# Substitutions in a nanobody against a halobacterial ester cyclase

Target, an ester cyclase from Halobacteria: MVTIGDENKELVRRVNDGLNEQSREVFAALHADDVVVHDGSEEIRGIDAALEHESELWTAFPDIHHTLETVLADGDEVAYRFTATGTHEGPFHGVPPTGRAFEITGHGSVRIEDGELAEVWLDYDALGMLRQLGVVDSPSE

Starting nanobody, the binder: QVQLVESGGGLVQAGGSLRLSCAASGSLFGAVLIGWYRQAPGKQRELVAAIKFLGYLKYADSVKGRFTLSRDNAKNTVYLQMNSLKPEDTAVYYCNVLLLPPYWGQGTQVTVSS

The predicted pose of the binder on its target:
């Protein structure tokens, strides 16, 4: 038996597959035109801004890859835990490429409306990432 | 592997109608959408109408109320009924099955004269 929760989890898996293939078309097809992305405390509104944000990540980390570890659904919401990896090969927030790799974990959730991601919340180990890239000093030695 | 056969394009006067069809062969398992994109000279390809993974229909704002997308699941075919055509609708229309990688038809020309 396929449930609405199973369908919503599959939608999220297809979004993740599209991100790993850096497909602008898949991203645009599965996100609402007026999507809101909460990247930690930062808010990104609308499909064009969300795609631009992803494009910056793809430029900075051409091999970026997200692995979904746990995917849970309840109603129109899906929550997930992920591992992200990448190599710093392009400019990132004004920092020239370091050539270093990262591996971090994170969590996200989405609200789904009419078969599209309407709102996305992402929280991940950004400090750990920056330390692995050598951009931020460790607080203790 | 997916193959797409498009038909139904042509020349029509403003205010007229055309019906495009796209027959898909092969497996569509995993497809994010099936539908139509168009590209006018000097412009980027844009989505016109599609049936998305969960069955939801999406239309570009510029065609809402004038174009109707339908699907015959038994024939693996989508249809785009285009009514009240405007010169601005002139473009090459492409059938698309959005997989990774995507499959595209060869395109069919639609020309709307004033």

The site spans a helical face of the target, from Glu7 to Leu30, plus nearby Asp33, Asp114, Gly115 and Glu116. It is largely acidic, with one prominent positive charge, Arg14, and hydrophobic footholds at Leu11, Val26 and Leu30. All three binder CDR loops reach it. Numbering runs sequentially along each chain, without an antibody scheme.

Every structure and binding outcome here is a prediction, with no experiment behind it. Each mutant is built on the running best, initially the starting nanobody.

## Y56H and L99I

Status of Y56H/L99I: predicted affinity diminished versus the running best. In CDR2, Tyr56 rests against target Asp114 and Gly115, while the smaller histidine reaches only Asp114. CDR3 position 99 makes no lasting contact either way. Binder Val32 gains contact with target Arg14, but Gly30 loses its backbone hydrogen bond to that arginine, which may contribute to the decline.

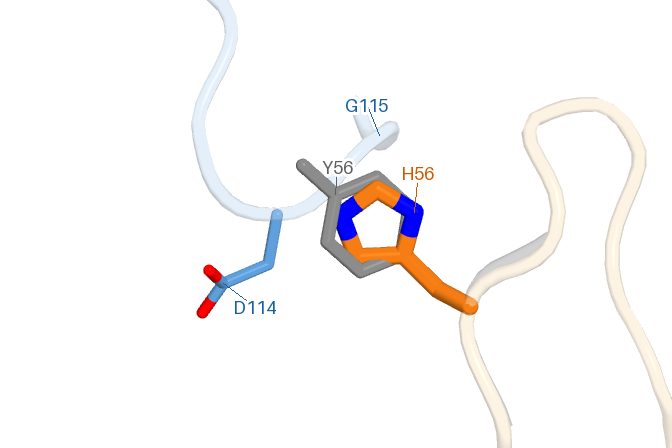
Y56H beside target Asp114 and Gly115, with the old side chain gray, the new one orange and target residues blue. The close-ups each come from a single predicted structure, whose polar contacts are dashed; the description keeps to bonds found in a majority of the models.

## V32A, Y56H and L99I

In the V32A/Y56H/L99I variant, the modelled bond with the target is much weaker than in the running best. CDR1's Ala32 still meets target Val26 and Leu30, and His56 keeps both of tyrosine's partners. Only V32A separates this mutant from the previous one, so the deeper loss may reflect alanine covering less of that hydrophobic patch.

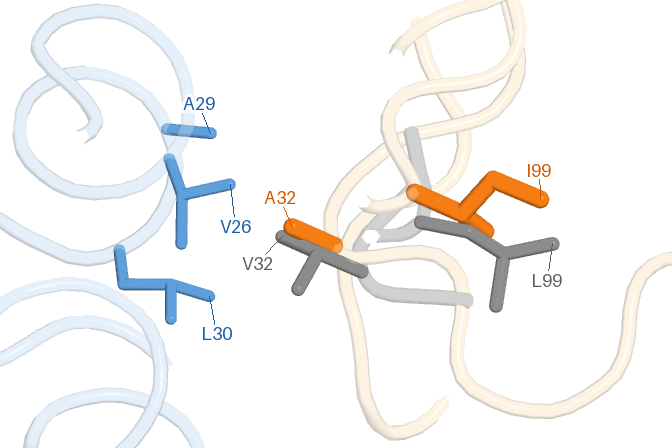
V32A and L99I, with target Val26, Ala29 and Leu30.

## V32A and L100H

The V32A/L100H variant's predicted grip on the target is far looser than before. CDR3's Leu100 normally lies against target Asp17, Glu21 and Val26, so both substitutions remove hydrophobic bulk around Val26. No reliable binding geometry emerges, leaving the new contacts unknown.

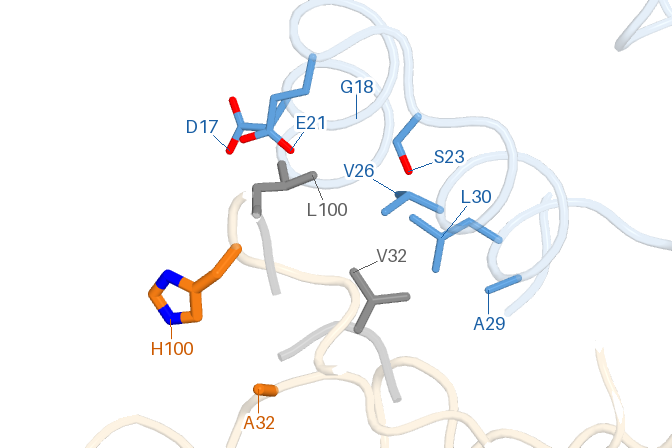
L100H and V32A, with target Asp17, Glu21, Val26 and Leu30.

## V32A, L100H and P101D

Status of V32A/L100H/P101D: predicted affinity improved over the running best. Ala32 keeps target Val26 and Leu30, while His100 touches only Glu21. Binder Leu54 gains target Leu11, and the backbone of Leu99 now hydrogen-bonds to target Arg14.

P101D alone distinguishes this from the previous mutant, yet position 101 has no steady target contact. Removing proline's backbone constraint may let CDR3 settle differently. All three substitutions are carried forward.

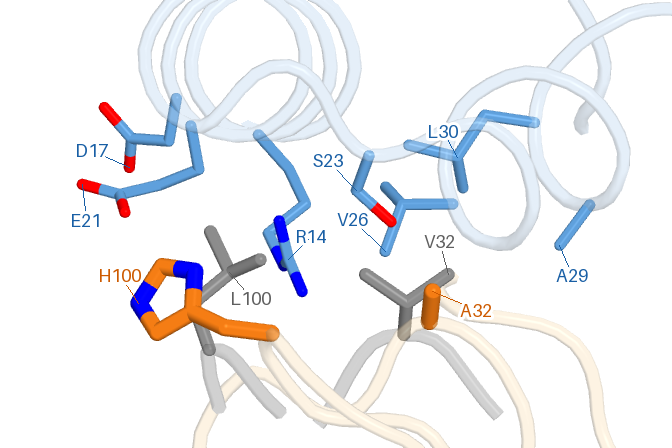
L100H and V32A, with target Arg14, Glu21, Val26 and Leu30.

## K52N and L99I

In the K52N/L99I variant, the computed bond with the target is about as strong as in the running best. CDR2's Lys52 forms a salt bridge with target Glu116 and a hydrogen bond to the backbone of Ala29. Asparagine trades these for a hydrogen bond to target Gly115's backbone, while Ile99 preserves the backbone bond to Arg14. The salt bridge appears replaceable here, but neither substitution is kept.

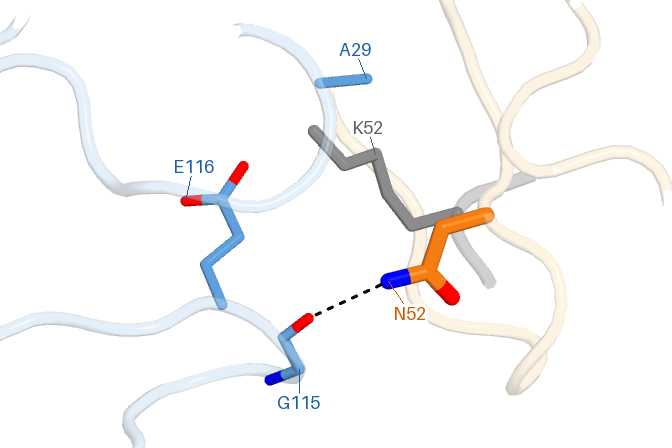
K52N, with target Ala29, Gly115 and Glu116.

## A32V, H100Y and D101P

The A32V/H100Y/D101P variant's grip on the target is predicted to be much looser than before. Val32 adds contact with target Arg14, and Tyr100 still meets Glu21. However, the two contacts that arrived with Asp101, Leu54 to target Leu11 and Leu99 to target Arg14, disappear. That fits proline constraining the loop, although its effect is not isolated.

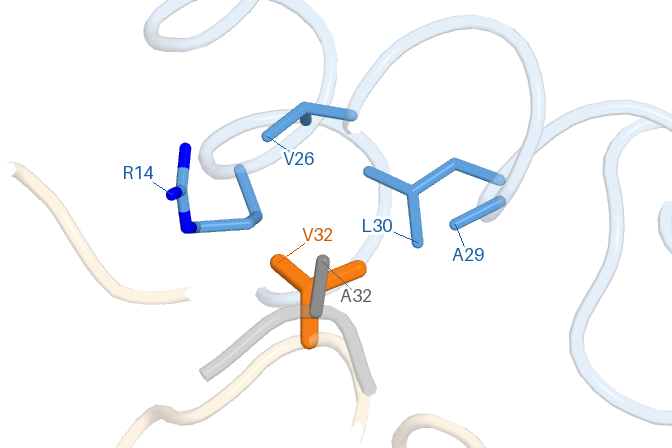
A32V, with target Arg14, Val26 and Leu30.

## Y56F and L98Y

Status of Y56F/L98Y: predicted affinity sharply diminished versus the running best. Phe56 retains tyrosine's contacts with target Asp114 and Gly115. CDR3's Leu98 lies against target Glu25 and Val26, but Tyr98 reaches only Glu25. A rigid ring may fit this spot less well than leucine, though losing the hydroxyl at 56 could also matter.

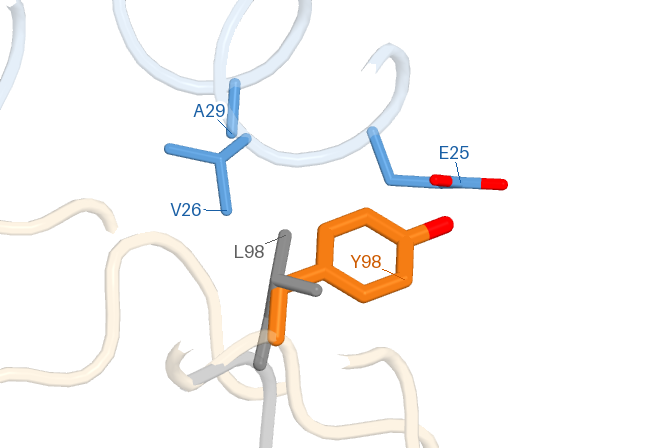
L98Y, with target Glu25, Val26 and Ala29.

## A32G and K52L

In the A32G/K52L variant, the expected bond with the target is far weaker than in the running best. The model finds no dependable placement. Glycine removes the methyl group facing target Val26 and Leu30, while leucine offers neither lysine's charge for Glu116 nor asparagine's side-chain hydrogen bonding. Either could be responsible.

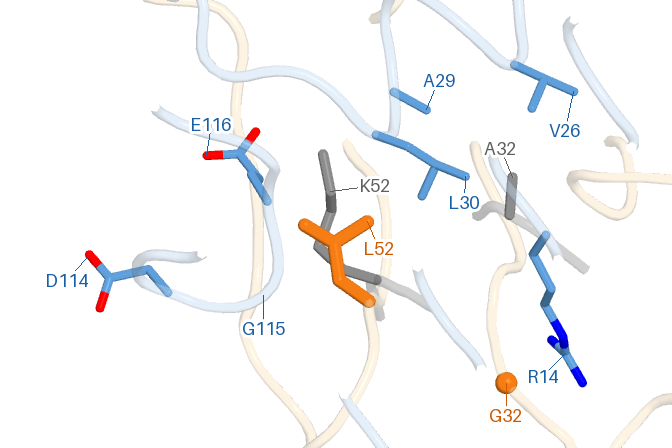
K52L and A32G, with target Val26, Leu30 and Glu116.

## Y56S, L98F and L99I

The Y56S/L98F/L99I variant's modelled grip on the target is looser than before. The binder shifts, with Phe98 leaving target Glu25 to meet Asp17, Gly18 and Glu21 as well as Val26. Little Ser56 only grazes target Asp114, and Ile99 keeps the backbone bond to Arg14. Binder Ala32 loses target Val26 and Leu30, and Lys52 loses its bond to Ala29. New contacts, including a hydrogen bond from binder Tyr37 to target Glu25's backbone, apparently do not compensate.

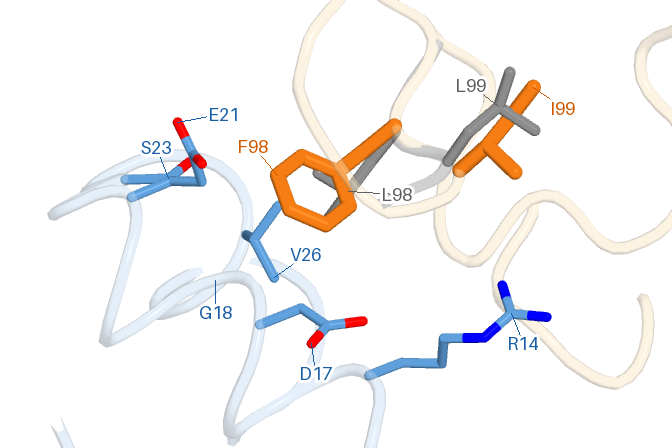
L98F and L99I near target Arg14, Asp17, Glu21 and Val26, with the old binder laid onto the new pose.

## G30D, Y56L and L98N

Status of G30D/Y56L/L98N: computed affinity greatly diminished versus the running best. No trustworthy complex results. Aspartate might seem suited to target Arg14, but binder Gly30 binds it through the backbone, whose shape a side chain could disturb. Asn98 also puts a polar group where leucine met target Val26, and Leu56 removes a ring. Their effects cannot be separated.

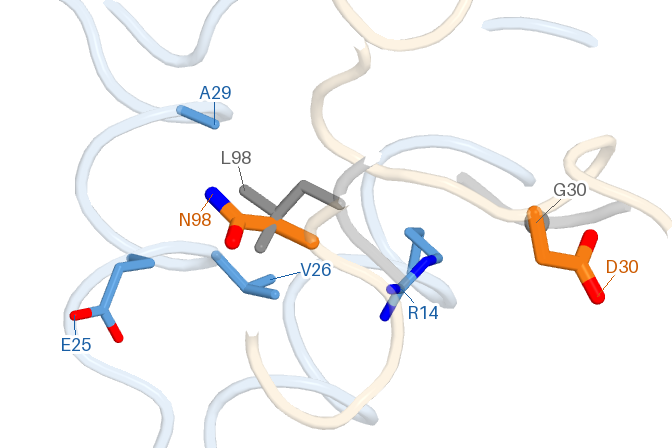
L98N and G30D, with target Arg14, Glu25 and Val26.

## H100Y and D101P

In the H100Y/D101P variant, the predicted bond with the target is much weaker than in the running best. Its position on the target is uncertain. Tyrosine replaces the histidine beside target Glu21, and proline again restricts CDR3. This pair has now fared badly with both valine and alanine at binder position 32.

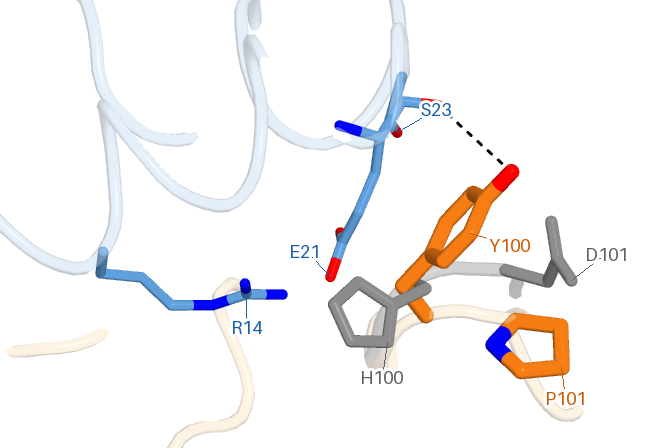
H100Y and D101P, with target Arg14, Glu21 and Ser23.

## F53R, L54M and L99N

The F53R/L54M/L99N variant's expected grip on the target is far looser than before. In the running best, CDR2's Phe53 lies across target Glu10, Leu11 and Arg14, with Leu54 against Glu7 and Leu11 and the Leu99 backbone bonded to Arg14. The mutant has no convincing pose. Arginine would bring positive charge beside target Arg14, a plausible penalty, though the other substitutions may contribute.

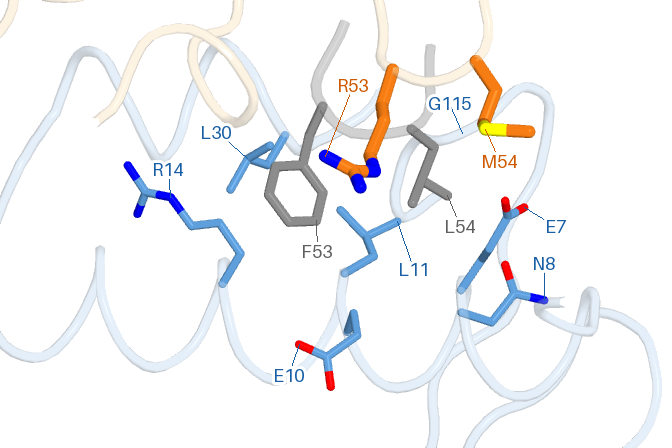
F53R and L54M near target Glu7, Glu10, Leu11 and Arg14, with the variant laid onto the earlier design's pose.

## Y56H and P102S

Status of Y56H/P102S: modelled affinity improved over the running best. His56 preserves contact with target Asp114 and Gly115. In CDR3, Pro102 has no stable partner, whereas serine, with its hydroxyl and free backbone NH, can hydrogen-bond and does so with target Glu25. That bond is a plausible source of the gain, although neither substitution is tested alone. Both are carried forward.

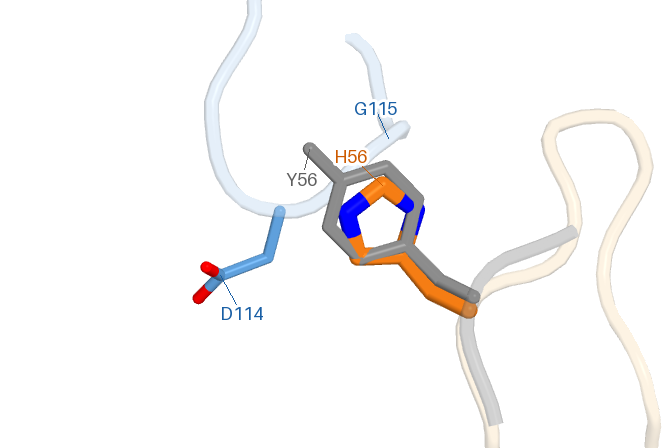
Y56H, with target Asp114 and Gly115.

## F29D and L33G

In the F29D/L33G variant, the predicted bond with the target is stronger than in the running best. Binder position 29 makes no steady contact before or after, and Gly33 gives up leucine's contact with target Ala29. The contacts do not explain the gain; a change in CDR1's shape is one possibility. Both substitutions are kept.

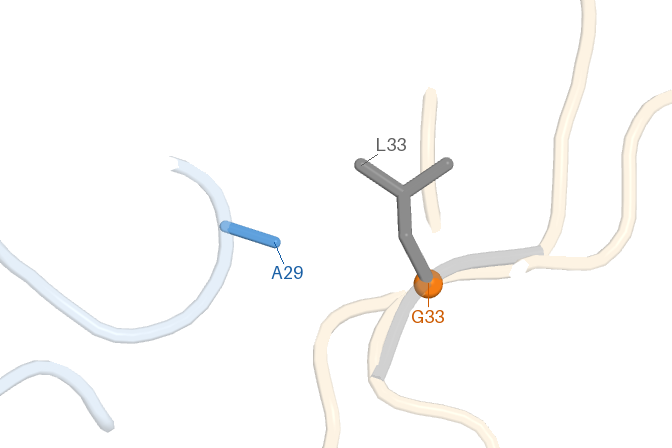
L33G beside target Ala29.

## G30Q, F53E and L99V

The G30Q/F53E/L99V variant's computed grip on the target is much looser than before. It yields no credible binding arrangement. All three original residues contact target Arg14, and Phe53 by now also covers Leu30. Glutamate could pair with Arg14, but would replace a hydrophobic ring with negative charge near target Glu10. No single substitution can be blamed.

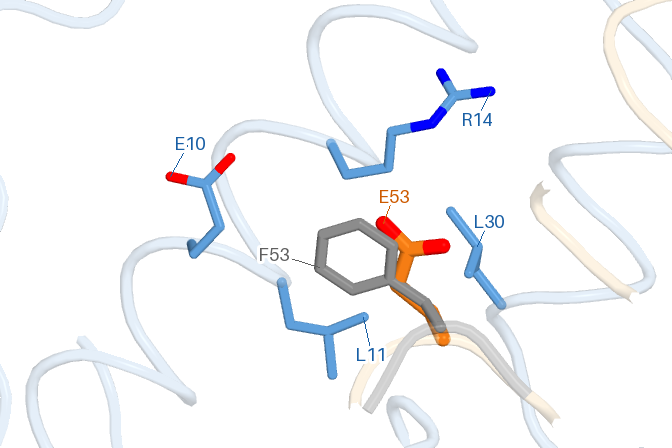
F53E, with target Glu10, Leu11, Arg14 and Leu30.

## The resulting design

The overall best carries F29D, V32A, L33G, Y56H, L100H, P101D and P102S. It is predicted to bind far better than the starting nanobody, with a confidently modelled interface.

Final sequence: QVQLVESGGGLVQAGGSLRLSCAASGSLDGAAGIGWYRQAPGKQRELVAAIKFLGHLKYADSVKGRFTLSRDNAKNTVYLQMNSLKPEDTAVYYCNVLLHDSYWGQGTQVTVSS

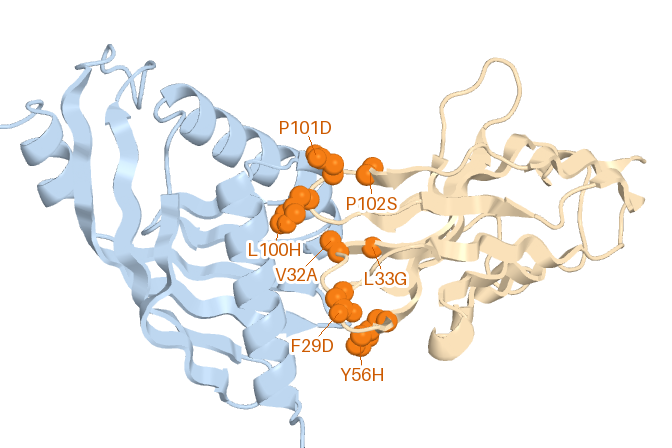
The final complex, with the target pale blue, the binder pale orange and side chains that differ from the start as orange spheres.

## What this target wants

The predictions favor hydrophobic contact framed by polar bonds. Binder Phe53 and Leu54 cover target Leu11, Ala32 meets Val26 and Leu30, and Leu98 lies against Glu25 and Val26. Target Arg14 is held by the backbones of binder Gly30 and Leu99.

Around the acidic rim, the models favor hydrogen-bond donors and positive charge. Binder His100 bonds to target Glu21, Ser102 to Glu25, Lys58 to Asp33 and Lys52 to Glu116, although asparagine appears tolerable at 52. A ring at binder position 56 maintains contact with target Asp114 and Gly115. Binder Asp29, Gly33 and Asp101 accompany predicted gains without steady contacts, so loop shape probably matters too.

The predictions argue against restoring proline at binder position 101 alongside Ala32 and His100. More tentatively, since these changes came in combinations, they disfavor charge at 53, side chains at 30, glycine at 32, leucine at 52, and aromatic or polar replacements for Leu98.